Biochemist: The target is a putative cytoplasmic protein from Salmonella enterica, possibly just one domain, and the binder is a nanobody.

Target sequence: MHAFKLNQPVPELQPVGSVSLLGALPTEGDPQVAVAMIYGKPEDVFTCGLFSSTRGGFTMIYPFTEHATVLEGEVELTVAGQEPIRFSPGDSWFC

Starting nanobody: DVQLQASGGGSVQAGGSLRLSCVASQNTDHFYLVGWYRQVPGSQRERVALIFFWRTYYAGSVEGRFTISRDNAKNSIYLQMNNLKPEDSAVYYCRAITNRDYWGQGTQVTVSS

Where is the site?

Structural biologist: It spans the target's strand residues Q14 to V16, V35 and M37, helical S20 to L22, and loop residues including K41 to V45, P63 and F64. Nanobody numbering is sequential. All structures and binding effects here are predicted, not measured.

Biochemist: The first step pairs N99->R and R100->K in CDR3. N99's backbone hydrogen-bonds to target Q14, which R100 only grazes. Is binding better, or not?

Structural biologist: Not. It's predicted to be far worse, with no reliable pose. A long, charged side chain may fit poorly at 99, but this step cannot separate the substitutions.

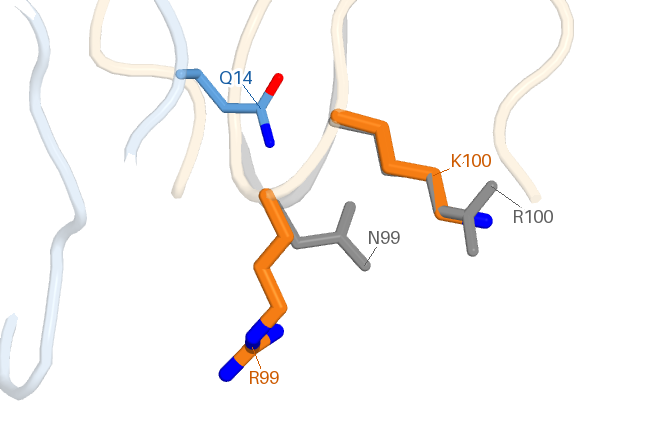
N99->R and R100->K overlaid on the starting pose near Q14, with old side chains gray, new ones orange and target residues blue. Throughout, dashed lines are the polar contacts of just the one model drawn; the discussion ignores those that don't recur across predictions.

Biochemist: CDR1's Y32 rests against target V35, M37 and P42 and hydrogen-bonds to V35's backbone. How does Y32->F affect recognition?

Structural biologist: Predicted recognition improves, and this becomes the working design. Phenylalanine loses the hydrogen bond but keeps all three neighbours, so this nonpolar patch probably prefers a ring without a hydroxyl.

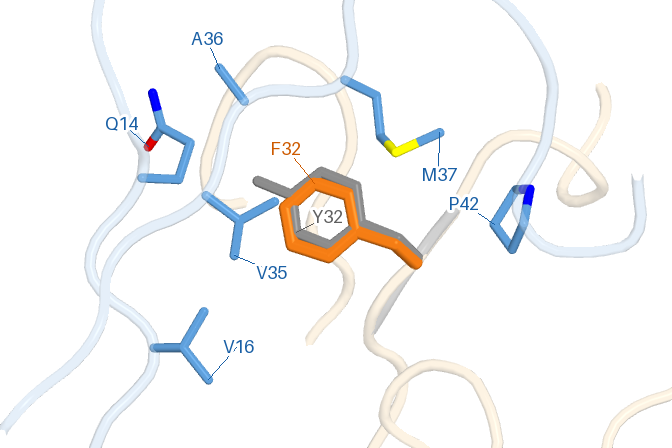
Y32->F beside target V35, M37 and P42.

Biochemist: CDR1's H30 lies against target K41. Characterise the effect of H30->W.

Structural biologist: Neutral: modelled binding is unaltered, so H30 stays. Tryptophan adds target G40, and binder F52 reaches V33, apparently to little benefit.

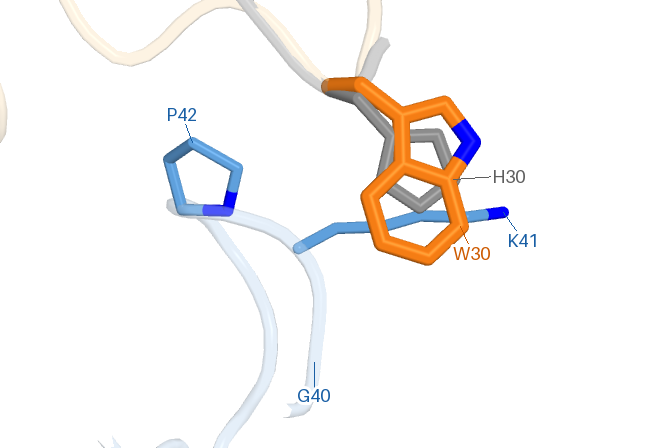
H30->W near target G40 and K41.

Biochemist: CDR2's F52 contacts target V16, L21, L22 and V35. Give a verdict on F52->Y: tighter, looser, or the same?

Structural biologist: Far looser, by prediction, with no dependable pose. Burying a hydroxyl among those hydrocarbon side chains is probably costly.

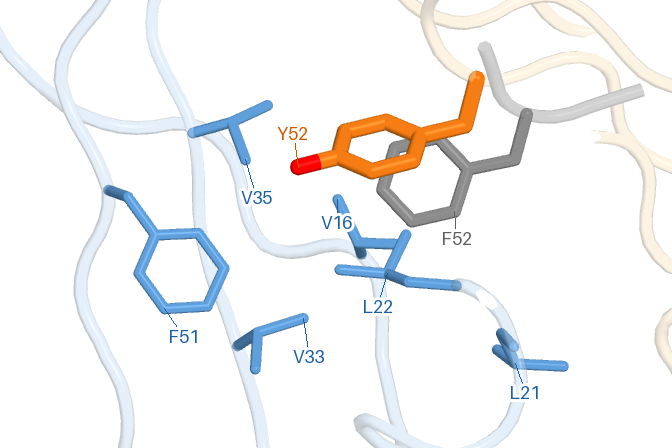
F52->Y among target V16, L21, L22 and V35.

Biochemist: Back to N99 and its backbone bond to target Q14. Does N99->I make the binder less effective?

Structural biologist: Yes, it's predicted to be less effective. That bond survives, while binder W54 loses target L22. The local contacts don't explain it; asparagine may help shape CDR3.

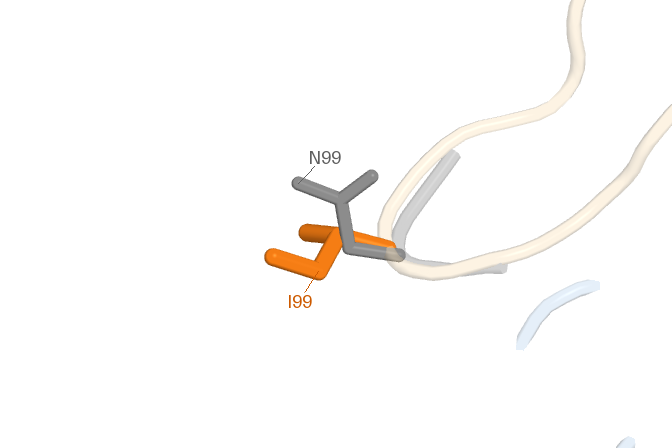
N99->I, with no target residue near enough to draw.

Biochemist: In the working design, CDR3's D101 also has a backbone bond to target Q14. Could D101->N give a tighter hold?

Structural biologist: No, the predicted hold stays similar, so D101 remains. Asparagine only brushes Q14, suggesting that bond matters little here.

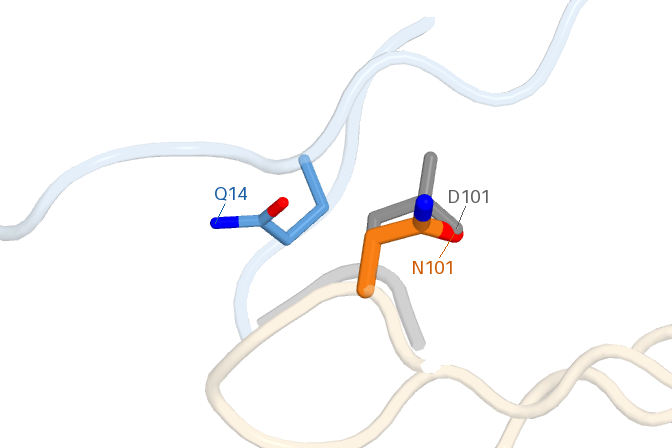
D101->N beside target Q14.

Biochemist: CDR1's F31 just skims target P42. Is binding better after F31->I?

Structural biologist: No, it's computed to be far worse, without a trustworthy pose. So slight a contact can't explain that; the ring may support CDR1's shape.

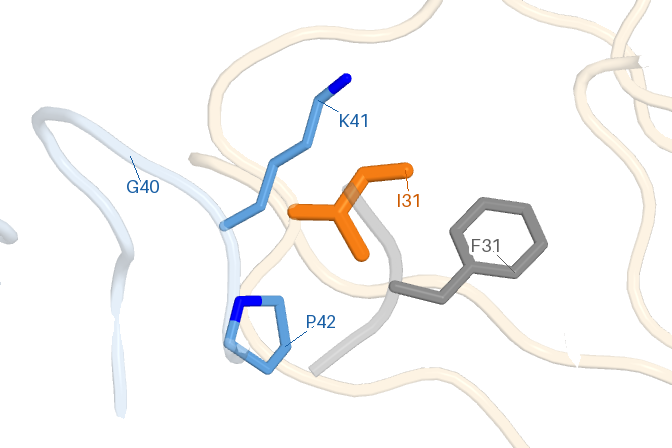
F31->I near target G40, K41 and P42.

Biochemist: CDR2's W54 sits against target L22, M60, P63 and F64. Help me understand what W54->R does to recognition.

Structural biologist: Recognition improves in the model, and the working design takes it. Arginine lies against target E43 and V45 instead. Binder R47 and Y57 gain hydrogen bonds to the backbones of L21 and L22 respectively, though F52 loses V16 and L21, and R55 loses L22. Removing the bulky ring may let the binder settle differently against the helix.

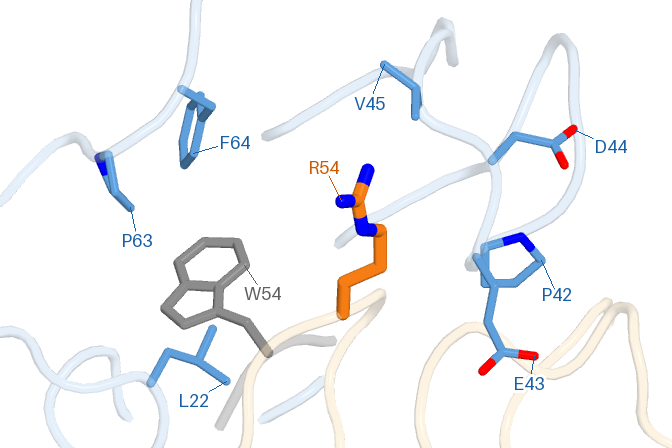
W54->R with target L22, E43, V45, P63 and F64.

Biochemist: H30 touches target K41, and F32 covers V35, M37 and P42. Characterise H30->Y together with F32->I.

Structural biologist: Strongly unfavourable: predicted binding suffers, and neither is kept. Both retain their neighbours, I32 adds A36, and binder R70 forms a salt bridge with E43, but binder F53 loses V35. Losing the flat ring at 32 may be responsible, though neither substitution is isolated.

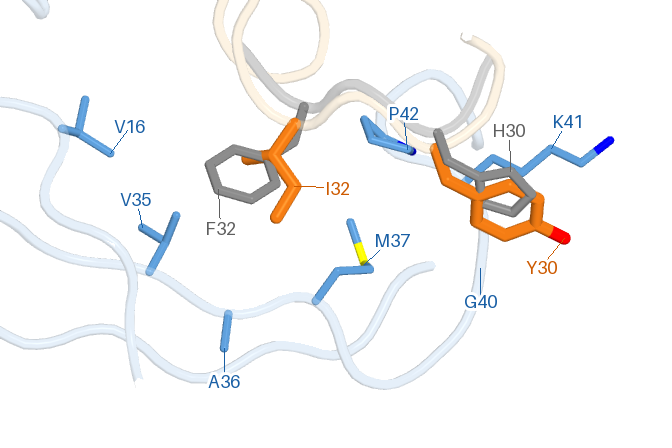
H30->Y and F32->I near target V35, M37, K41 and P42.

Biochemist: CDR3's T98 now grazes target Q14, and D101 grazes Q14 and P15. Your verdict on T98->S with D101->N?

Structural biologist: Tighter, as predicted, so both enter the working design. S98 still scarcely meets Q14, but N101 hydrogen-bonds to Q14 through backbone and side chain, and to P15's backbone. Binder R95 gains V16. Since D101->N alone was neutral earlier, these bonds may depend on serine or on the intervening W54->R.

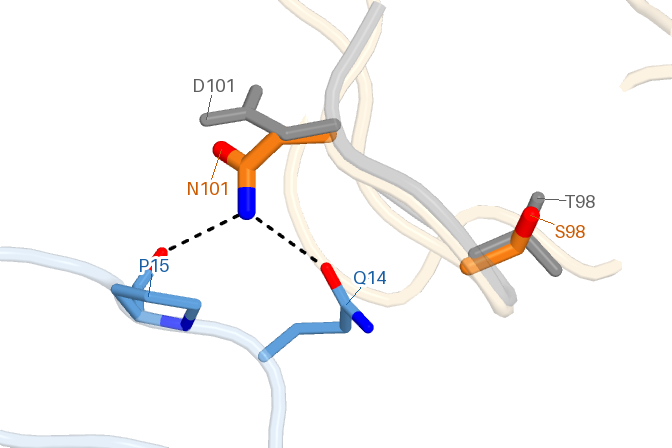
T98->S and D101->N beside target Q14 and P15.

Biochemist: F32 still covers target V35, M37 and P42, while F52 touches L22 and V35. Do F32->S and F52->Y together make the binder less effective?

Structural biologist: Yes, far less in the prediction, and no convincing pose emerges. F52->Y alone did likewise earlier, so serine's share is unknown, though it probably leaves a nonpolar patch uncovered.

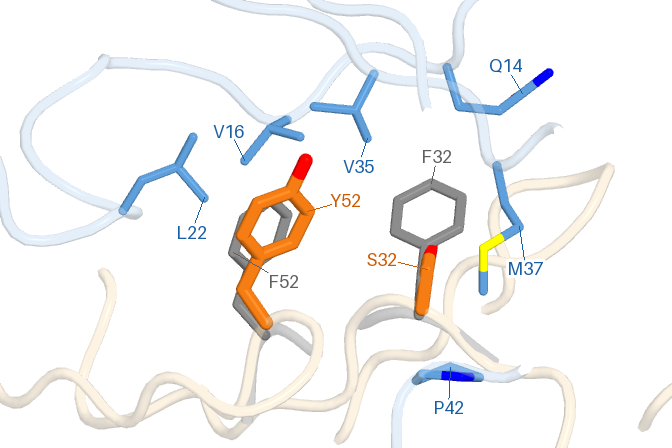
F32->S and F52->Y near target L22, V35, M37 and P42.

Biochemist: R54 leans on target E43. Could R54->L tighten the hold?

Structural biologist: No, the modelled hold stays similar, and arginine stays. Leucine also contacts E43, suggesting the earlier gain owed more to removing tryptophan than to adding charge.

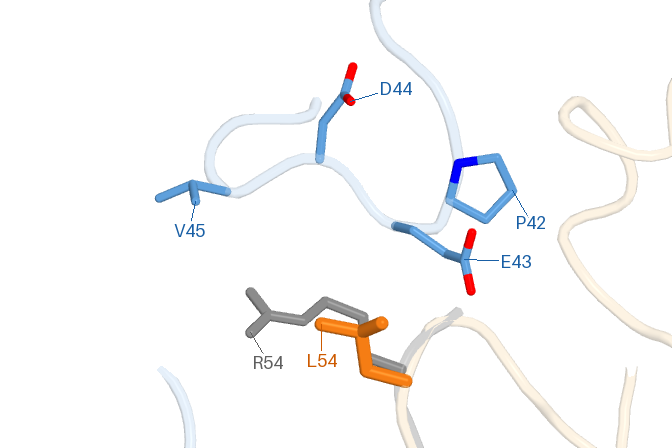
R54->L beside target E43 and V45.

Biochemist: CDR2's Y57 contacts target L22 and G23 and bonds to L22's backbone; N101 bonds to Q14 and P15. Is binding better after Y57->N with N101->D?

Structural biologist: No, it's predicted to be worse. N57 touches L21 instead, and D101 hardly reaches Q14. Binder R47 and N72 lose hydrogen bonds to L21 and E43, and R55 loses P63. F52 regains V16 and L21, and R54 bonds to E43's backbone, apparently without compensating. Either substitution could be responsible.

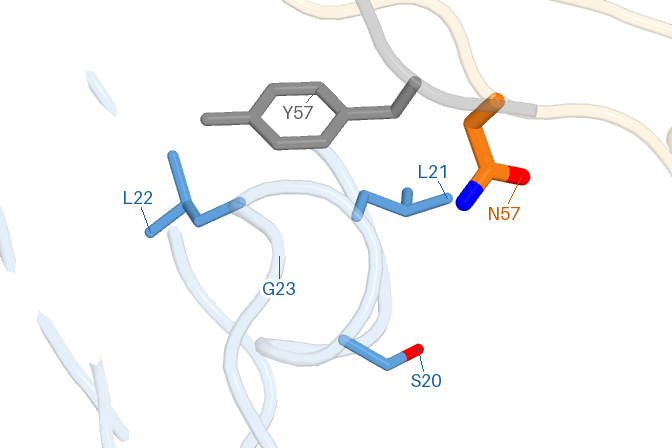
Y57->N beside target L21, L22 and G23.

Biochemist: H30 still lies against target K41. How does H30->D affect recognition?

Structural biologist: Predicted recognition looks essentially the same, so histidine stays. Aspartate forms a salt bridge with K41, but such pairs often add little when exposed to water, as this may be.

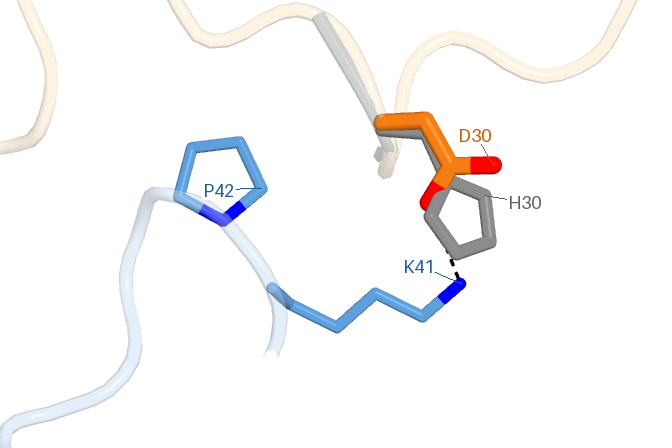
H30->D near target K41 and P42.

Biochemist: Y57 has its contacts with target L22 and G23 and its bond to L22's backbone. Characterise Y57->W.

Structural biologist: Very unfavourable: computed binding suffers. Tryptophan moves to L21, and again R47 and N72 lose their bonds and R55 loses P63, although R55 now bonds to L22's backbone and F52 regains V16. Asparagine showed a similar shift, so tyrosine's size and hydroxyl probably suit this spot together.

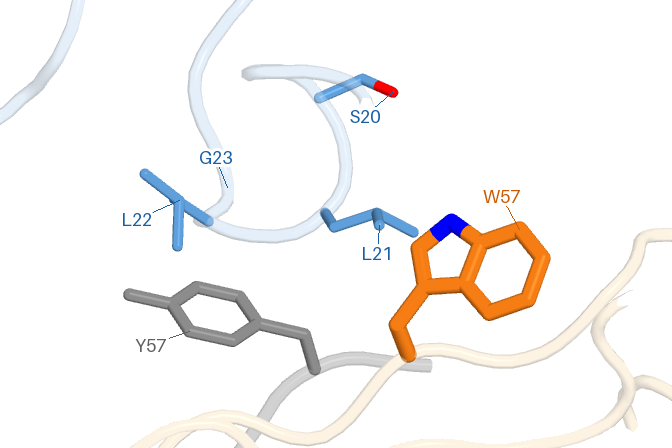
Y57->W beside target L21, L22 and G23.

Biochemist: R100 only brushes target Q14. R100->K: tighter, looser, or the same?

Structural biologist: The same, by prediction, so it isn't kept. Lysine is equally peripheral. That points towards N99->R as the first step's problem, although the background has changed.

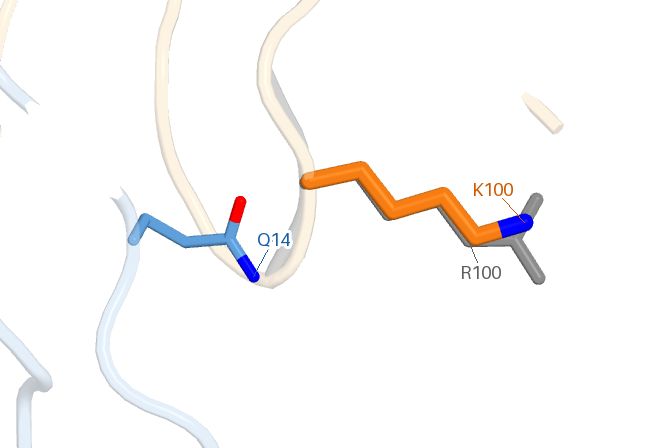
R100->K near target Q14.

Biochemist: Which design is best overall?

Structural biologist: The one carrying Y32->F, W54->R, T98->S and D101->N. Its modelled interface is confident, and its predicted binding is far better than the starting design's.

Final nanobody: DVQLQASGGGSVQAGGSLRLSCVASQNTDHFFLVGWYRQVPGSQRERVALIFFRRTYYAGSVEGRFTISRDNAKNSIYLQMNNLKPEDSAVYYCRAISNRNYWGQGTQVTVSS

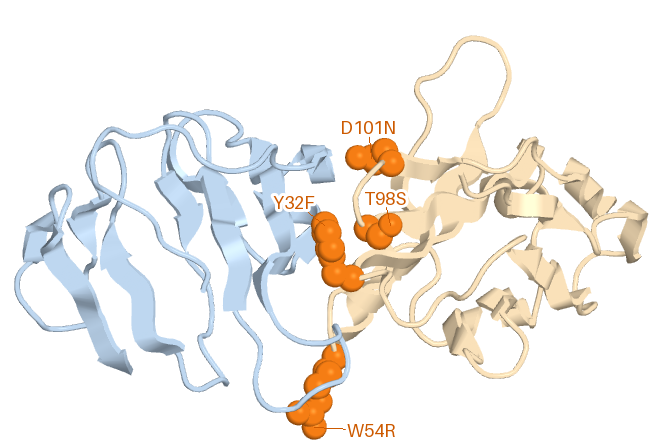
The final complex, with the target pale blue, the binder pale orange and changed side chains as orange spheres.

Biochemist: So what does this target want from a binder?

Structural biologist: The predictions favour a nonpolar aromatic core, with binder F32 and F53 over target V35, M37 and P42, and F52 against L22 and V35. Around it, they favour backbone hydrogen bonds: binder R47 and Y57 to the target's helix, and R95 and N101, with S98 nearby, to the Q14 to V16 strand. Binder positions 30 and 100 tolerate the single changes tried, and 54 accepts arginine or leucine. They favour keeping F31 and N99, and avoiding a hydroxyl at 32 or 52 and tryptophan at 54 or 57.